The target is UPF0179 protein D6733_04365, from Archaea.

Target sequence: MVFMIALVDSRCAKEGYEFIYLGVSEECGGCGLRLPCHHNLERGRKYAVTEVRDKSHPCPVFGEVTVCEVQEPSVDAAIEAKGAFPGSSVSFRPQSCGEVFCSHAGYCAPEGLREGDRCTVVELKREIECRDGRRLVIAALRRV

Starting binder: NRLDEFKSFEDLREFFREQILYHMQRHEVERLLEESRGLMSEEDIQRMFRFLRDNPGDPSQLYAFMRRVHRKLLREAQQ

In silico complex, binder last:
Amino acid sequence: MVFMIALVDSRCAKEGYEFIYLGVSEECGGCGLRLPCHHNLERGRKYAVTEVRDKSHPCPVFGEVTVCEVQEPSVDAAIEAKGAFPGSSVSFRPQSCGEVFCSHAGYCAPEGLREGDRCTVVELKREIECRDGRRLVIAALRRV
Amino acid sequence: NRLDEFKSFEDLREFFREQILYHMQRHEVERLLEESRGLMSEEDIQRMFRFLRDNPGDPSQLYAFMRRVHRKLLREAQQ
């Protein structure tokens, strides 16, 4: 298993905290503290804290950051209900219809996934009522 | 702040600032809000207020929502 490392605002440095990685701030001094400050992370992907280490450092922006081990979690996403079952493989395709204020919109184009990502369906959660009549289900997707 | 108390753009901005604590996400949301300020009508602000009240979310979902709103506003402005 490959460890991924992030410097996380100490207020958020708790197991299960999720964030979208957007790169490093130069104000936090980069990784002069130790290699690597952010290891094996890809911009635009979602990560969840899996272990909080006993290392904290000053950060000019947040006051304090803590070294955390992170992993890419499952992402809840709307997929077509036809053919969806736990263990199946899907190529992620955003289901957006352009309606920003739909209560399901965050599942149709979730952060952390990109069109074409190969994913395994970890869990089917619930069907959603799409106003366009599409049969969609919210699934926990793990990127391969 | 309670979401049913939001009245203005500044109230909305303070809500996002309070809810998103990861440095880079907060910086990006503030940038998106500023780029959106001149593109939003009063009705747009109230729709966002109602949506956030009715659809509570974690910081990643709030970030995603702001990105969707910003993209929509930019598209409409380019008409």

All structures and binding outcomes here are computer predictions, not measurements.

## Design 1: L21->S and A64->L

With L21->S in a binder loop and A64->L in helix 4, the modelled interface deteriorates. L21 rests against target C12, whereas the small, polar serine only grazes target D9. L64 reaches beyond target E111 to G106 and P110, but binder Q25 loses its hydrogen bond to the backbone of target I20. Either substitution could be responsible, and the starting binder remains the baseline.

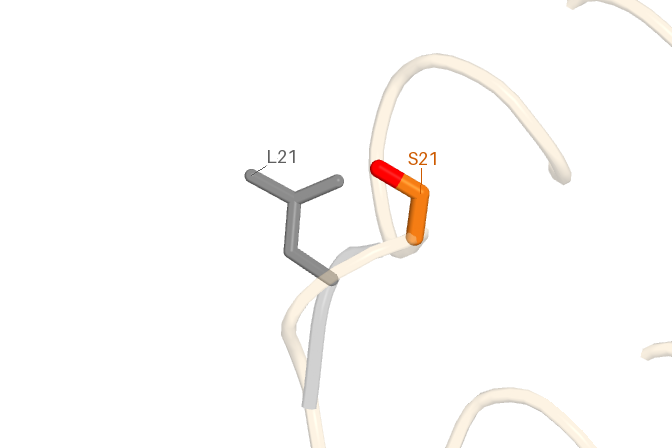
L21->S with the old binder overlaid on the new pose, the old side chain gray and the new one orange; target residues, blue in these close-ups, are too distant to appear. Throughout, dashed lines are the polar contacts of just the one model drawn; only those that persist from model to model count as bonds in the text.

## Design 2: S60->I

S60->I, in helix 4, gives a better predicted binder. Serine only brushes target E18, F19, I20, K46 and E111, while isoleucine packs against them all. Even charged residues such as glutamate and lysine have nonpolar stems, so a branched hydrocarbon probably fills space here that serine leaves empty. I60 enters the baseline.

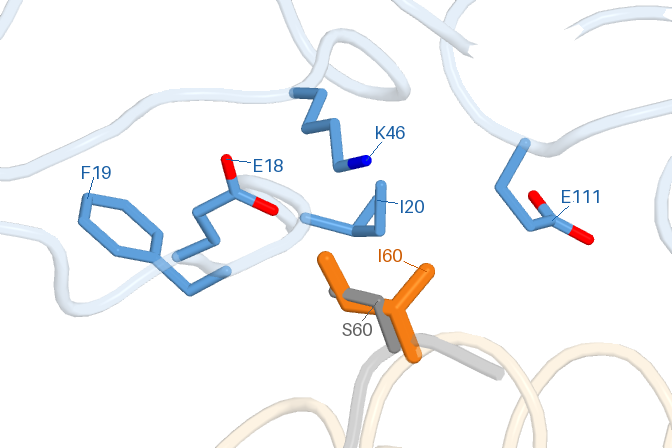
S60->I beside target E18, F19, I20, K46 and E111.

## Design 3: Y22->N and H23->P

The loop substitution Y22->N, together with H23->P at the start of helix 2, is expected to help. Binder position 22 trades packing on target F19 for a hydrogen bond to target Y17. At position 23, contact moves from target V61 and F62 to D9 and F62. Proline often suits the first turn of a helix, but this pair cannot show which change matters. Both are carried forward.

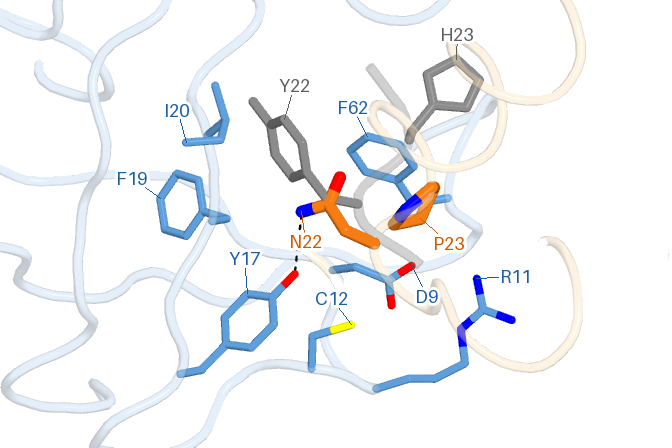
Y22->N and H23->P with target D9, Y17, F19 and F62 among the surrounding residues.

## Design 4: I60->N

I60->N, in helix 4, is predicted to be harmful. Asparagine makes a hydrogen bond to the backbone of target E18 but gives up isoleucine's broad packing. Binder Q25 and Y63 also lose their hydrogen bond and packing, respectively, with target I20. The new polar contact apparently cannot replace the nonpolar fit, so I60 stays.

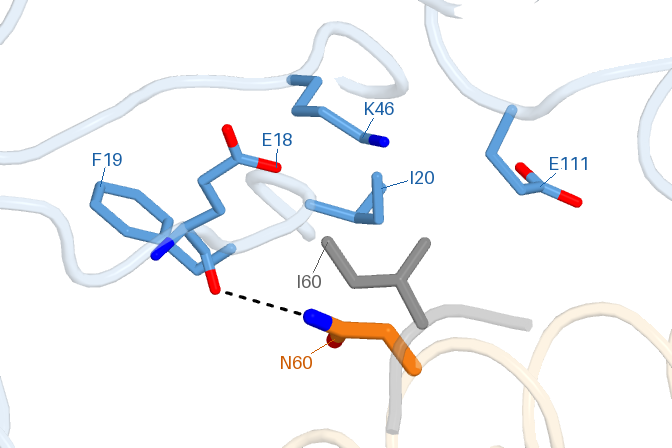
I60->N beside target E18, F19, I20, K46 and E111.

## Design 5: P23->W and I60->M

Combining P23->W in helix 2 with I60->M in helix 4 yields a poorer predicted binder. Tryptophan keeps target F62 and exchanges D9 for V61, while methionine touches the same target residues as isoleucine. The ring's bulk or methionine's flexibility might be costly, but the contacts offer no clear explanation. Neither substitution is kept.

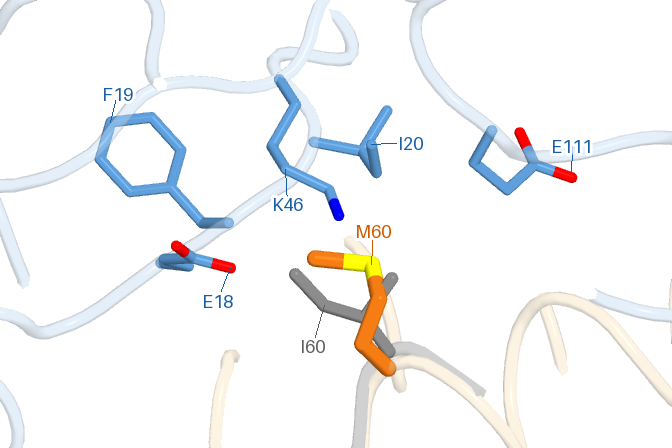
I60->M among target E18, F19, I20, K46 and E111.

## Design 6: L21->P and A64->G

The modelled interface improves with L21->P in the loop and A64->G in helix 4. Position 21 only skims target C12, both before and after. Glycine has less contact with target E111 than alanine does, and binder I60 now packs on that residue. Removing the methyl group may let helix 4 settle closer, or proline may stiffen the loop. Both substitutions join the baseline.

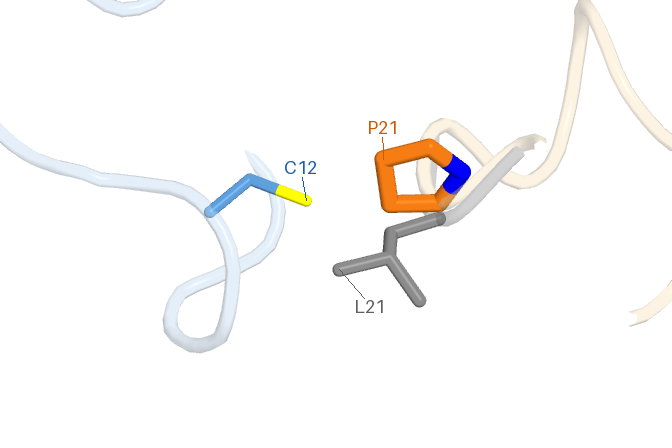
L21->P near target C12.

## Design 7: F51->Y and F65->K

F51->Y in helix 3 and F65->K in helix 4 are together expected to hurt. Tyrosine still packs on target F101 and C102, loses S103, and adds hydrogen bonds to the backbone of V100 and C102. Binder F65 lies against target F101, but lysine finds no lasting partner. The lost aromatic packing may outweigh the new bonds, although the effects are not separated. The baseline stands.

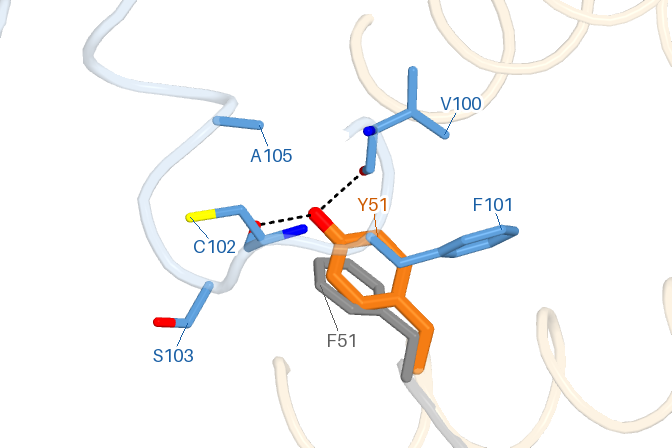
F51->Y beside target V100, F101, C102, S103 and A105.

## Design 8: N22->Y and I60->D

Pairing N22->Y in the loop with I60->D in helix 4 makes a much poorer predicted binder. Tyrosine leans on target F62, and the hydrogen bond to target Y17 disappears. Aspartate replaces isoleucine's packing with a negative charge close to target E18, which is also negative. Binder Q25 loses its backbone hydrogen bond too. Repulsion may add to the cost of the lost contacts, and the pair is dropped.

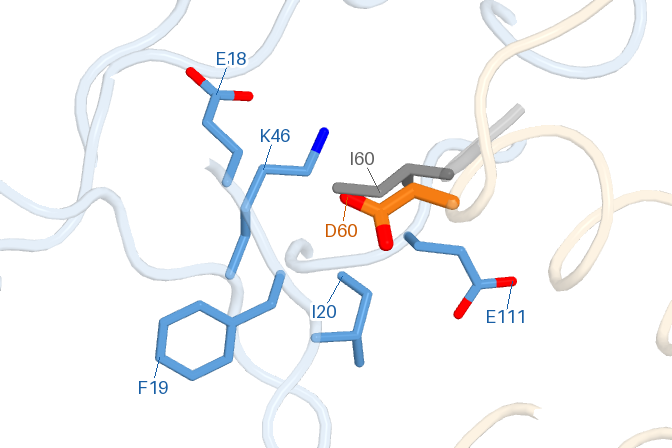
I60->D with target E18, F19, I20, K46 and E111.

## Design 9: G64->K and F65->I

With the adjacent helix 4 substitutions G64->K and F65->I, the modelled interface deteriorates sharply. In the baseline, G64 sits lightly against target E111 and F65 packs on target F101. The variant cannot be placed reliably on the target, so its contacts are unknown. Lysine may be too large for the space, or isoleucine a poor replacement for the ring. Neither is retained.

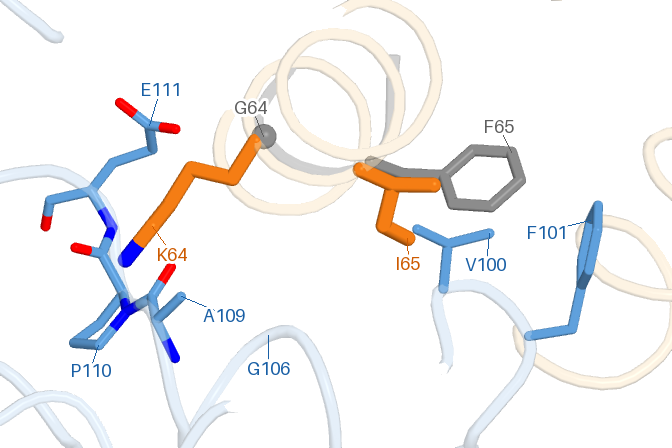
G64->K and F65->I overlaid on the earlier design's pose, near target V100, F101, G106, A109, P110 and E111.

## Design 10: Y63->I and G64->A

Y63->I with G64->A, both in helix 4, is expected to hurt badly. Binder Y63 spans target I20, L22 and E111, whereas the shorter isoleucine holds no stable contact. Alanine restores packing on target E111, but binder Q25 comes away from target I20. Since the starting binder also has A64, losing the tyrosine is the likelier main cause, though it is not tested alone. The baseline is unchanged.

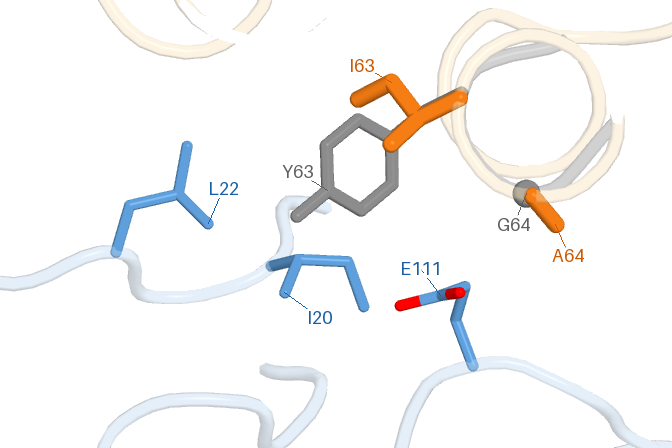
Y63->I and G64->A beside target I20, L22 and E111.

## Design 11: P23->H and Q78->A

P23->H in helix 2 and Q78->A at the end of helix 4 are predicted to be harmless, with no clear gain. Histidine contacts target V61 and F62 in place of D9 and F62. Neither residue at binder position 78 engages the target consistently. Proline thus seems dispensable at 23, which suggests that N22 contributes more to design 3. The baseline keeps P23 and Q78.

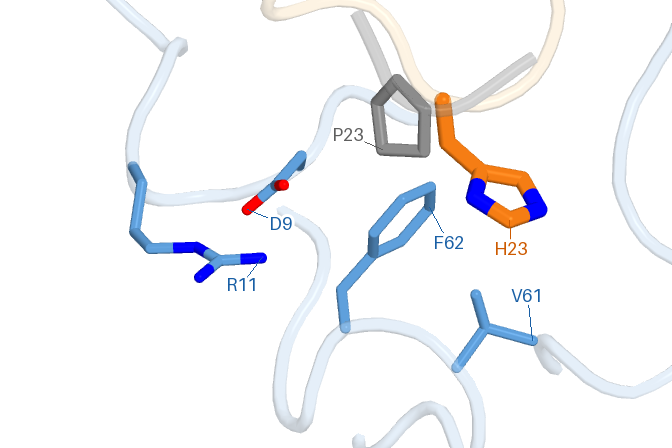
P23->H with target D9, R11, V61 and F62.

## Design 12: M24->Q and I60->D

M24->Q in helix 2, combined with I60->D in helix 4, is predicted to be very harmful. Methionine packs on target L22 and F62. Glutamine keeps L22, loses F62, and hydrogen-bonds to the backbone of target L22 and G23. Aspartate makes only glancing contact where isoleucine packs firmly, and binder N22 and Q25 lose their hydrogen bonds. The resemblance to design 8 points toward D60, and both substitutions are discarded.

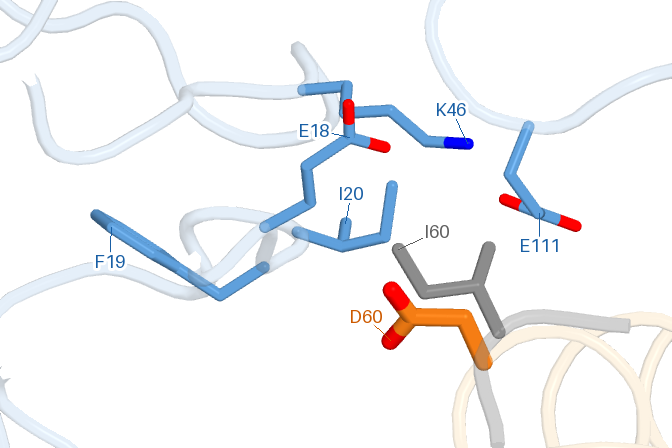
I60->D near target E18, F19, I20, K46 and E111.

## Design 13: R47->F and V69->I

Predicted binding is about the same with R47->F in helix 3 and V69->I in helix 4. Phenylalanine cannot form arginine's salt bridge to target E99, but it preserves packing on target F101. The larger I69 reaches target F101 as well as V100. Either the salt bridge matters little or the added packing compensates for it. The baseline does not change.

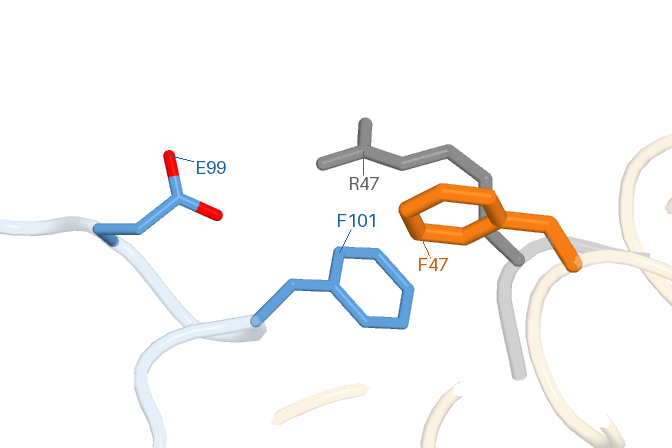
R47->F beside target E99 and F101.

## Design 14: R47->K

On its own, R47->K in helix 3 is expected neither to help nor to hurt. Lysine keeps the positive charge and the packing on target F101, yet the salt bridge to target E99 is absent. With no second substitution to compensate, that ion pair appears to contribute little. R47 remains in the baseline.

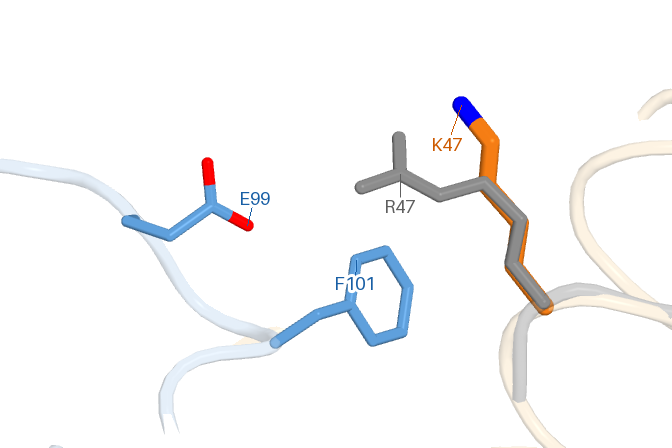
R47->K beside target E99 and F101.

## Design 15: Q25->P and K72->E

The modelled interface deteriorates greatly with Q25->P in helix 2 and K72->E in helix 4. Binder Q25 packs on target I20 and hydrogen-bonds to its backbone. Proline cannot donate a hydrogen bond and instead meets target C12. Glutamate loses lysine's contact with target V100. The whole binder shifts, separating its N22 from target Y17 and its M24 from target L22. Either substitution could drive the movement, and neither is kept.

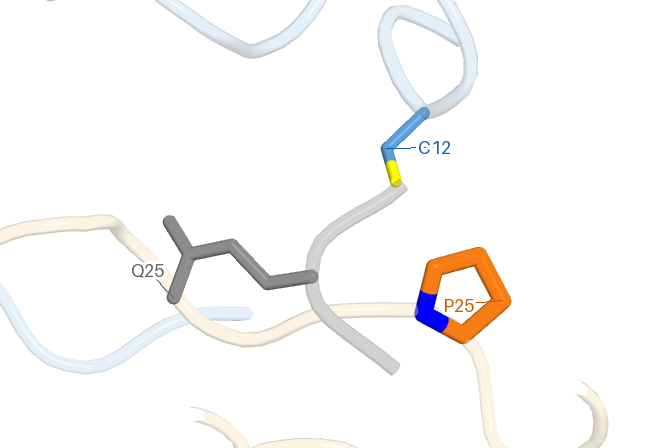
Q25->P near target C12, with the old binder overlaid on the new pose.

## Design 16: I60->D and G64->S

Placing I60->D and G64->S in helix 4 produces a far poorer predicted binder. Serine gains packing and a hydrogen bond with target E111, but aspartate retains only target I20 from isoleucine's contacts. Binder N22 and Q25 again lose their hydrogen bonds. D60 never appears alone, but its similar outcome with different partners suggests that this site rejects a short, charged side chain. The baseline holds.

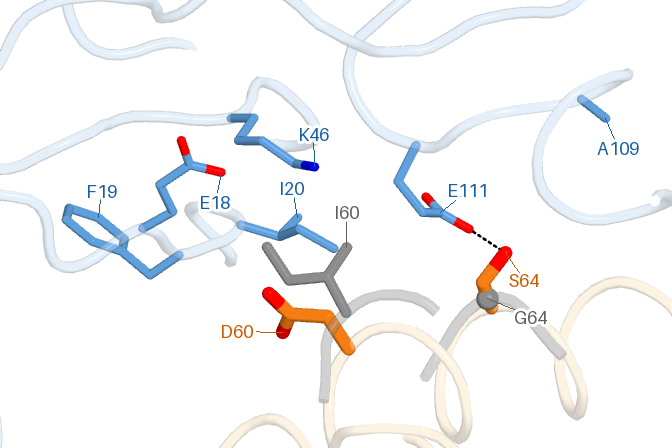
I60->D and G64->S among target E18, F19, I20, K46, A109 and E111.

## Design 17: R47->Q

R47->Q, in helix 3, leaves the modelled interface about as good as before. Neutral glutamine loses the salt bridge to target E99 while still packing on target F101. Every residue tried here keeps that packing, so a side chain able to reach the ring seems sufficient, whatever its charge. The baseline retains R47.

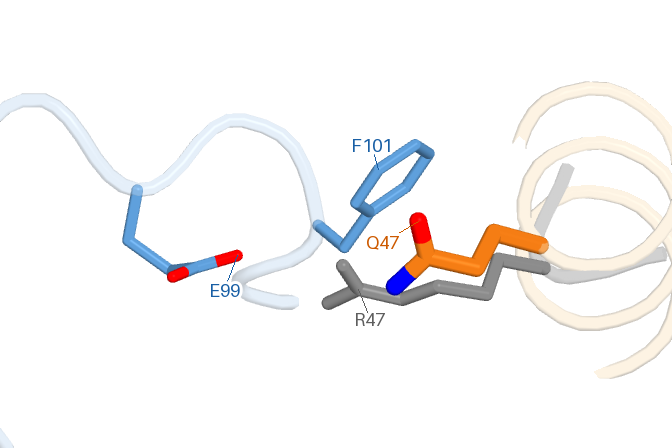
R47->Q beside target E99 and F101.

## Design 18: Q25->P and F51->Y

Together, Q25->P in helix 2 and F51->Y in helix 3 are predicted to be strongly harmful. Proline gives up glutamine's hydrogen bond and packing with target I20 and only brushes target L22. Tyrosine keeps target F101 but loses C102 and S103. The large decline shared with design 15 implicates P25, although Y51 may contribute. Neither is adopted.

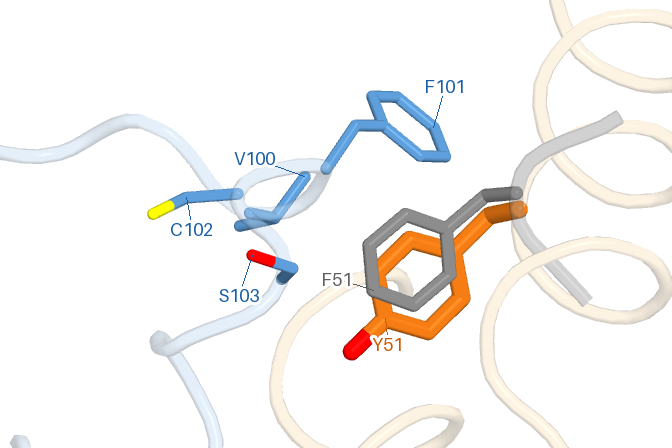
F51->Y with target V100, F101, C102 and S103.

## The resulting binder

Design 6 is the best overall, carrying L21->P, Y22->N, H23->P, S60->I and A64->G. It is a far better predicted binder than the starting sequence, and its interface is modelled with confidence.

Final binder: NRLDEFKSFEDLREFFREQIPNPMQRHEVERLLEESRGLMSEEDIQRMFRFLRDNPGDPIQLYGFMRRVHRKLLREAQQ

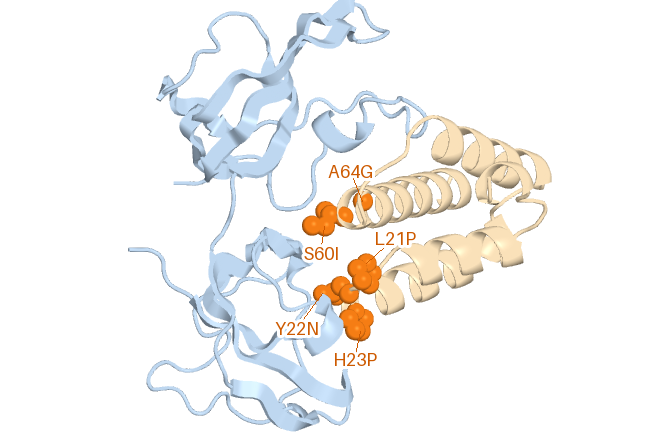
The final complex, with the target pale blue, the binder pale orange, and side chains that differ from the start as orange spheres.

## What the target wants

The predictions favor nonpolar packing on the target strand around E18, F19 and I20. The clearest evidence is at binder position 60, where isoleucine outperforms serine and asparagine, and every design with aspartate fares much worse. Nearby, the preferred arrangement has aromatic Y63 across target I20, L22 and E111, with tiny G64 beside it. Evidence for those two, as for P21, comes only from paired substitutions.

At the start of helix 2, the models favor side-chain amides that make specific hydrogen bonds: binder N22 to target Y17, and binder Q25 to the backbone of target I20. The Q25 bond disappears in many poorer designs, and proline is best avoided there. Position 23 accepts proline or histidine.

On the target loop containing V100 and F101, the predictions favor keeping the binder's aromatic F51 and F65, supported by M48 and V69. Position 47 tolerates varied side chains that reach target F101 and needs no salt bridge. Avoid trading nonpolar packing for new hydrogen bonds, since the designs that do so at positions 24, 51 and 60 are all poorer predicted binders.